Client: The target is a DUF3775 domain-containing protein from Legionellaceae: MLNIDTETICDLLDKARQFQAKEEVSFPEETAEMDSLYVLADHQDDPVYQEVVEYIDDLRPDQQATLVALMYLGRGDYSQDEWEDAFNFAQDELTKCTGEYLLSRPSVADDIERGLNILGISYRE

The starting antibody Fv is: VH: QITLKESGPTLVKPTQTLTLTCTFSGFSSSSSVGGVSWIRQPPGKALEWLASIWFNDKKYYNPSLKSRLTVTKDTSKNQVVLTMTNMDPVDTATYYCARVRQGALAYWGQGTLVTVSS VL: DIQMTQSPSSLSTSVGDRVTITCRASQDINTYVAWYQQKPGKAPKLLIYDSSYLQSGVASRFSGSGSGTDFTFTISSLQPEDVATYFCQQDGDYPWTFGQGTKLEIK

This is the structural model for those sequences.
Amino acid sequence: MLNIDTETICDLLDKARQFQAKEEVSFPEETAEMDSLYVLADHQDDPVYQEVVEYIDDLRPDQQATLVALMYLGRGDYSQDEWEDAFNFAQDELTKCTGEYLLSRPSVADDIERGLNILGISYRE
Amino acid sequence: QITLKESGPTLVKPTQTLTLTCTFSGFSSSSSVGGVSWIRQPPGKALEWLASIWFNDKKYYNPSLKSRLTVTKDTSKNQVVLTMTNMDPVDTATYYCARVRQGALAYWGQGTLVTVSS
Amino acid sequence: DIQMTQSPSSLSTSVGDRVTITCRASQDINTYVAWYQQKPGKAPKLLIYDSSYLQSGVASRFSGSGSGTDFTFTISSLQPEDVATYFCQQDGDYPWTFGQGTKLEIK
Repeated sequence: MLNIDTETICDLLDKARQFQAKEEVSFPEETAEMDSLYVLADHQDDPVYQEVVEYIDDLRPDQQATLVALMYLGRGDYSQDEWEDAFNFAQDELTKCTGEYLLSRPSVADDIERGLNILGISYRE
Repeated sequence: QITLKESGPTLVKPTQTLTLTCTFSGFSSSSSVGGVSWIRQPPGKALEWLASIWFNDKKYYNPSLKSRLTVTKDTSKNQVVLTMTNMDPVDTATYYCARVRQGALAYWGQGTLVTVSS
Repeated sequence: DIQMTQSPSSLSTSVGDRVTITCRASQDINTYVAWYQQKPGKAPKLLIYDSSYLQSGVASRFSGSGSGTDFTFTISSLQPEDVATYFCQQDGDYPWTFGQGTKLEIK
């Protein structure tokens, strides 16, 4: 069992997809020069973005790490057997801007959903 | 800086319904209310969690009071409302609303004392 | 319900002393403990969350530790402004529950 209710994860993913489907949303390139403030400045007025970011930042640090680790798993950075490694790495790399970080990734919703499927966890009932 | 303020009656008669409003201010234009909880503290006693409401309207209630409690939010007014039915003198307490951050109650309103007496 | 048993119930000590307050949970709650300071007539103020994380803007003399059922809150060097009541709280399971508090005074 995850330390976050799977219904809540699915609600977050739905809102992330809703935000990211907008035509004018631009995502930072994956570069070493990525500015942590860049994403916040572009999306400050979007109420869906703010709702998701604020909820993610409301979570406990270990819950935030679970979301990040699910994304890593879904991207293929880690296999199912490496879940603890993915979680520990995510926990060590947490920033004070986890919500912004996650929403800056264009495929985050698909990756987290895929991570859930890899762990054998699904909720769409 | 986010701030919270409780408002509502300070004196309630037994059997009446208490309605308290938590109003948020100090952020620019967010329509999101985030995670909000209601907590009470009877004079000289421990804090007691009453209810929480989350961004997706998911609600949790203290089981000992669940039949008497309702929490709702109105994002257009930046408000969360607690309703508690059938008030009794043992419900006399200071009532707080608080904003959840990092799993904890990070920002609290100043509280409002509600006295229940005939 | 998870009970949080806090000790001591009151404590009187000197400025500069190390203060230790403990909470015991009636069952395993991982690291899901927060610590609050409450001064008379005021709302609680969050000091520590998730057992050991310091809240933004809180002085570094405050710290927390523990996991499972036993949790510790420490003030490394007591200051006059630290006179208050301190509460632990678990957020690992609903209903969220608080300790009874520790009243801290200066001799």

Consultant: All structures and changes in binding discussed here are predictions, not measurements.

Client: Numbering each chain sequentially, with HC for heavy, LC for light and no prefix for the target, how does HC R99→I fare?

Consultant: It scores far below the starting design, which remains the baseline. HC R99, in CDR-H3, forms salt bridges with the target's helical E54 and D58. Isoleucine is shorter and uncharged, so it can make neither. That probably explains the drop, although the variant cannot be placed reliably on the target.

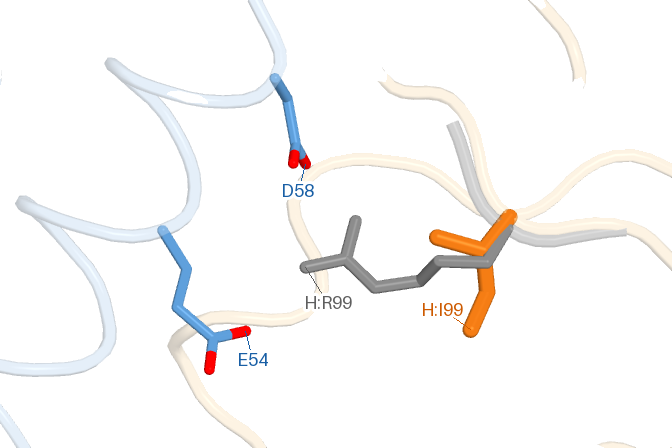
HC R99→I is overlaid on the baseline pose beside target E54 and D58, with the old side chain gray, the new one orange and target residues blue. The close-ups each come from a single predicted structure, whose polar contacts are dashed; some don't hold up in repeat predictions, and the text doesn't count them.

Client: What about LC D91→N?

Consultant: This design scores above the baseline and takes its place. Both versions of this CDR-L3 residue hydrogen-bond to target R60 through the backbone, so the contacts don't explain the gain. Shedding a negative charge may help against a largely acidic surface.

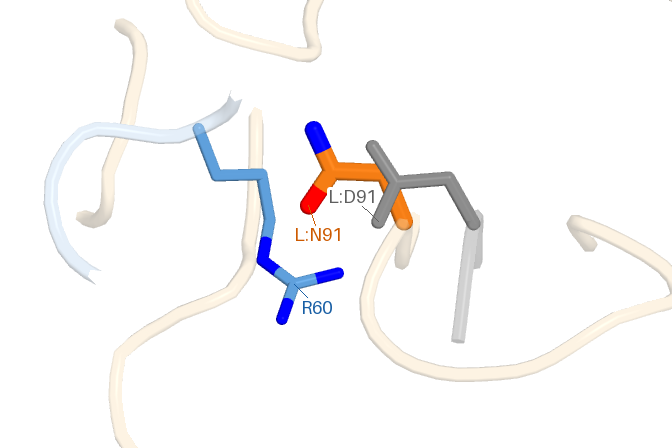
LC D91→N is shown with target R60.

Client: And HC N56→T on that baseline?

Consultant: It scores far below. In CDR-H2, the asparagine hydrogen-bonds to target T8 and D11. Threonine still rests against D11 but makes neither bond, and neighboring HC F55 loses its own contact with D11. The amide's reach and geometry seem to matter here.

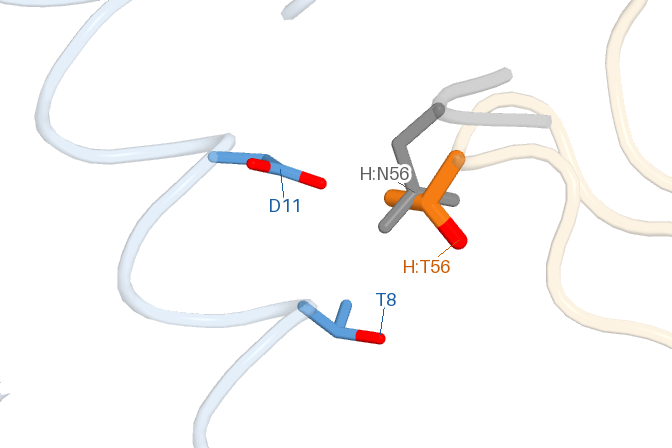
HC N56→T is shown with target T8 and D11.

Client: How does HC R99→N do?

Consultant: The design scores far below the baseline. No dependable binding arrangement emerges for it. Asparagine is polar, but lacks the length and charge with which arginine bridges target E54 and D58, suggesting that polarity alone is insufficient.

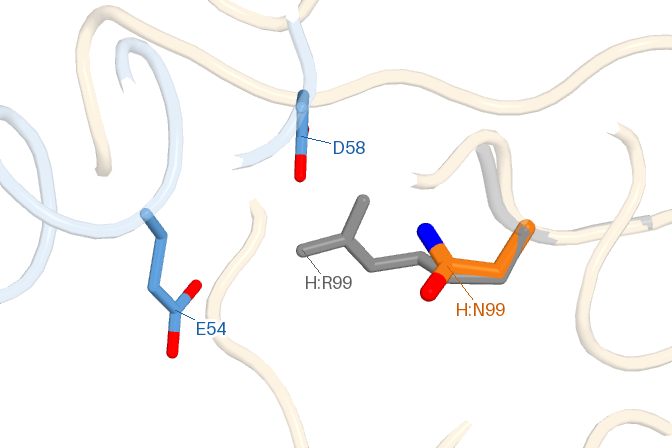
HC R99→N is overlaid on the baseline pose beside target E54 and D58.

Client: Suppose HC R99→N comes with HC Q102→I and LC N91→Y?

Consultant: Together they score far below the baseline. HC Q102, in CDR-H3, bonds backbone to backbone with target D57 and D58, and also hydrogen-bonds to Q64, which an isoleucine side chain cannot do. The new contacts, including any between LC Y91 and target R60, are too uncertain to describe. Since HC R99→N causes a large drop alone, this says little about its companions.

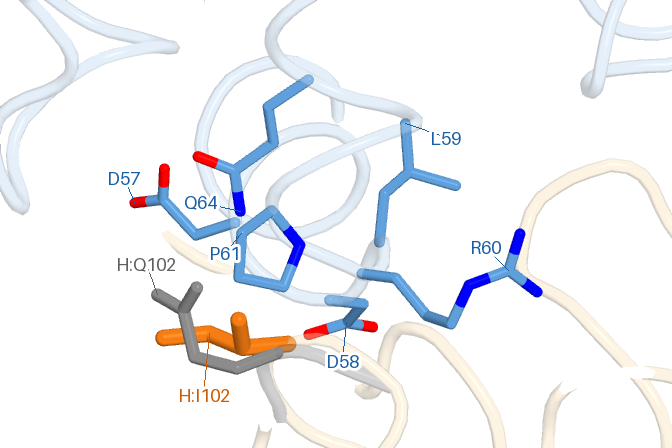
HC Q102→I is overlaid on the baseline pose near target D57, D58 and Q64.

Client: What happens with HC K58→N and HC Q102→R?

Consultant: That pair scores far below the baseline. HC K58, in CDR-H2, forms salt bridges with target D5 and E7, which neutral asparagine cannot keep. At HC 102, a long, charged side chain replaces the amide that bonds to target Q64. Either mutation could be responsible, and the modelled complex is too uncertain to tell.

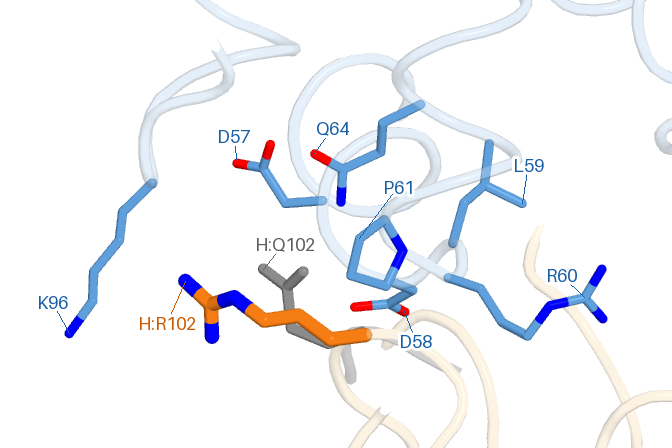
HC Q102→R is shown near target D57, D58, R60 and Q64.

Client: And HC S32→A, HC Y60→R and LC Y32→Q?

Consultant: This combination scores far below the baseline. Before the mutations, HC S32 lies against target E51, HC Y60 only grazes D5, and LC Y32 sits against R60 and D62 while hydrogen-bonding to D62. Losing that CDR-L1 ring is a plausible cost, but with three mutations and no trustworthy placement, the cause stays open.

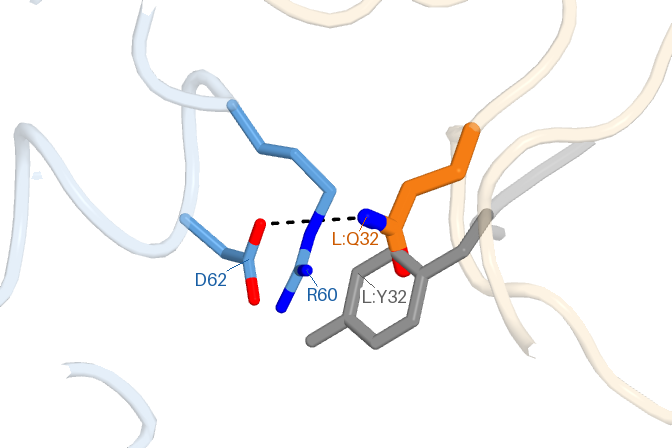
LC Y32→Q is shown with target R60 and D62.

Client: What about LC Y32→F with LC G92→F?

Consultant: They score below the baseline. LC F32 keeps the ring contacts with target R60 and D62, but has no hydroxyl to bond to D62. In CDR-L3, LC 92 goes from brushing R60 to making a backbone hydrogen bond with it. The lost bond may outweigh the new one, or the added bulk may be unwelcome.

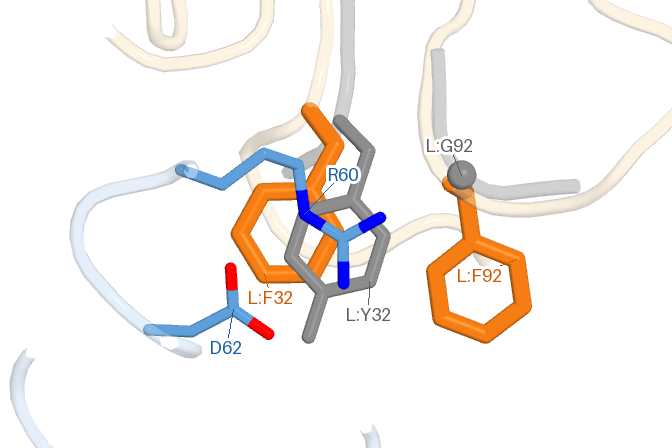
LC Y32→F and LC G92→F are shown with target R60 and D62.

Client: How do HC G35→N, HC Q102→N and LC Y53→R fare?

Consultant: The design scores above the baseline, and all three carry forward. In CDR-H1, HC G35 offers target D58 only a backbone hydrogen bond, whereas asparagine both bonds to it and packs against it. HC N102, a shorter amide, preserves the bonds to D57, D58 and Q64. In CDR-L2, LC R53 meets target P61, where the baseline's tyrosine has no consistent contact, and its charge may suit the acidic target.

Elsewhere, HC W54 gains contact with target D58, HC F55 with K15 and HC G103 with the L59 backbone, while HC K58 loses its bridge to E7. No single mutation can take the credit.

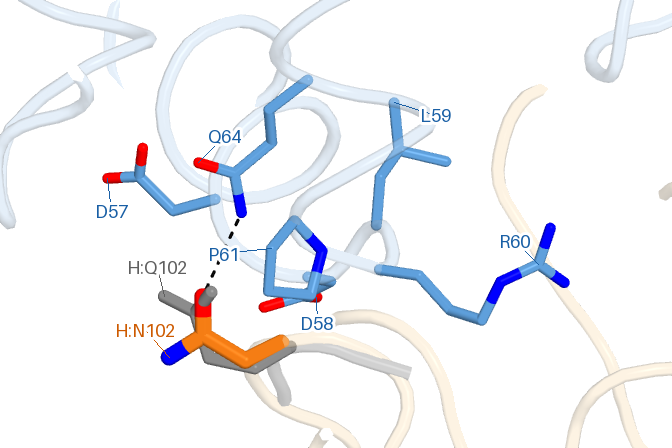
HC Q102→N is shown near target D57, D58, P61 and Q64.

Client: From there, what do HC S32→G and HC N35→A do?

Consultant: They score above the baseline, making this design the new one. HC G32 trades serine's packing against target E51 for a backbone hydrogen bond. HC A35 still touches D58 and bonds to it through the backbone. CDR-H2 contacts shift too: HC F55 and HC N56 pick up target T8, and HC K58 regains E7, while HC W54 leaves Y55 and HC F55 leaves K15 and E51. Smaller CDR-H1 side chains may let both loops settle more favorably, though their contributions cannot be separated.

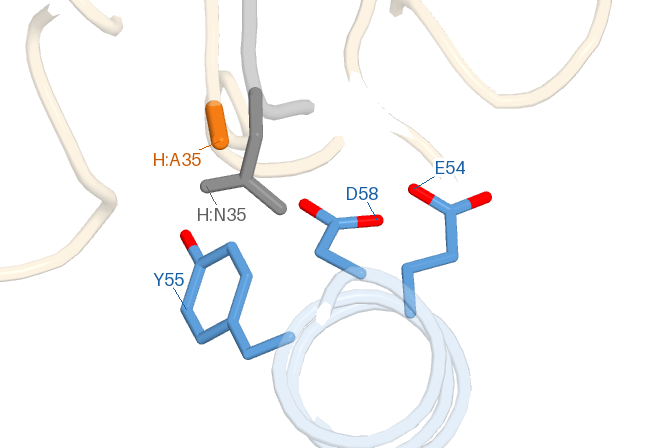
HC N35→A is shown with target E54, Y55 and D58.

Client: And HC K58→E with LC N30→D?

Consultant: That design scores below the baseline. The lysine's salt bridges to target D5 and E7 disappear, and glutamate finds no lasting partner. HC F55 also loses T8, D11 and L12, although the heavy chain gains contacts at Q50, E51 and Y55. LC 30 has no stable contact in either form, so charge reversal at HC 58 is the likelier cause.

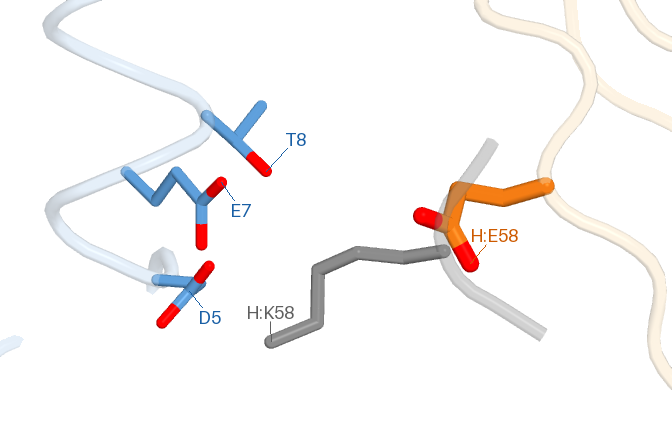
HC K58→E is shown with target D5, E7 and T8.

Client: What about HC S31→I, HC A35→D and HC N56→S?

Consultant: The three together score far below the baseline. HC I31 loses serine's contact with target E51. HC D35 lies against Y55 and D58, but gives up the backbone bond and puts a negative charge beside D58. HC S56 loses the bonds to T8 and D11, echoing threonine there, and the nearby aromatic contacts rearrange. Each mutation could contribute.

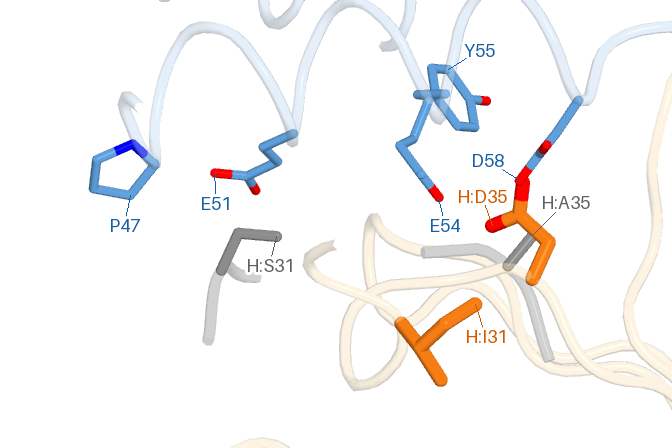
HC A35→D and HC S31→I are shown near target E51, Y55 and D58.

Client: How does LC N91→P compare?

Consultant: It scores about level with the baseline, so asparagine stays. Proline retains the backbone hydrogen bond to target R60, and HC G103 gains one to L59. This fits the idea that LC 91 works through its backbone and does better without a negative charge.

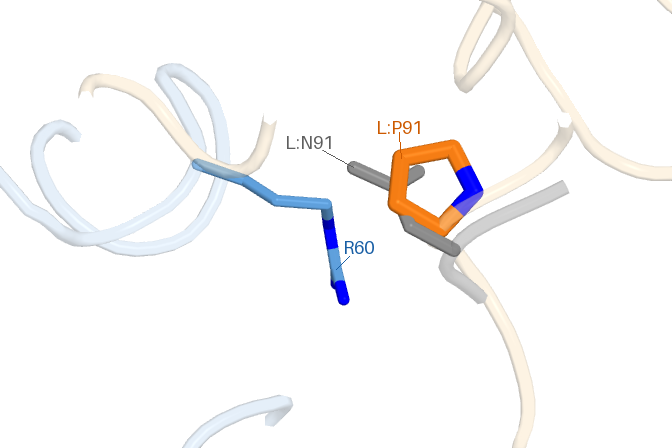
LC N91→P is shown with target R60.

Client: And HC S28→V, HC N102→Y and LC R53→Y?

Consultant: This set scores below the baseline. HC Y102 keeps the backbone bonds to target D57 and D58 and leans on D57, but loses the Q64 hydrogen bond and the P61 contact. LC Y53 also lets go of P61, while HC V28 loses only a glancing touch with E54. The losses around P61 and Q64 probably matter most.

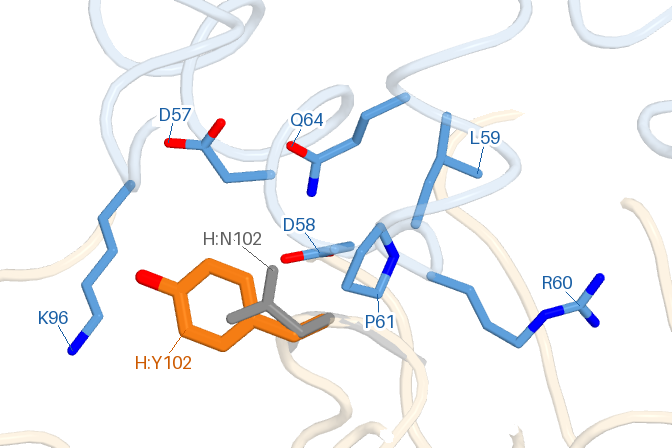
HC N102→Y is shown near target D57, D58, P61 and Q64.

Client: Which design is best overall?

Consultant: The one carrying HC S32→G, HC G35→A, HC Q102→N, LC Y53→R and LC D91→N. It scores far above the start, and its interface is predicted with confidence.

Its sequence is: VH: QITLKESGPTLVKPTQTLTLTCTFSGFSSSSGVGAVSWIRQPPGKALEWLASIWFNDKKYYNPSLKSRLTVTKDTSKNQVVLTMTNMDPVDTATYYCARVRNGALAYWGQGTLVTVSS VL: DIQMTQSPSSLSTSVGDRVTITCRASQDINTYVAWYQQKPGKAPKLLIYDSSRLQSGVASRFSGSGSGTDFTFTISSLQPEDVATYFCQQNGDYPWTFGQGTKLEIK

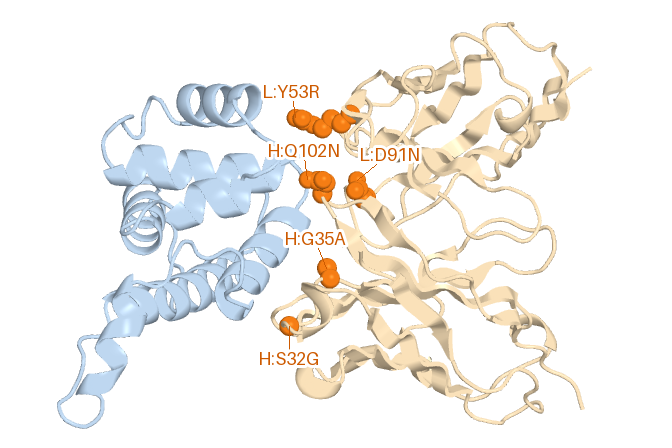
The whole complex is shown with the target pale blue, the binder pale orange and side chains that differ from the start as orange spheres.

Client: So what does this target want from a binder?

Consultant: The predictions favor positive side chains facing its acids: HC R99 at E54 and D58, HC R101 at D57 and D58, and HC K58 at D5 and E7. They also favor amides, with HC N56 at T8 and D11, and HC N102 at Q64. Of these, only HC R99 and HC N56 are supported by single mutations, and the case for HC R101 rests on contacts alone.

The best design also has small residues at HC 32 and HC 35, a neutral residue at LC 91 and arginine at LC 53 beside target P61. Aromatic HC W54 and HC F55 cover the target's helices, while LC Y32 offers its ring and hydroxyl to the R60 and D62 patch.

The predictions argue against short, neutral replacements for HC R99 and against losing the HC N56 amide. More tentatively, they disfavor acids at HC 35 or HC 58, and giving up the hydrogen bonds to target D62 and Q64.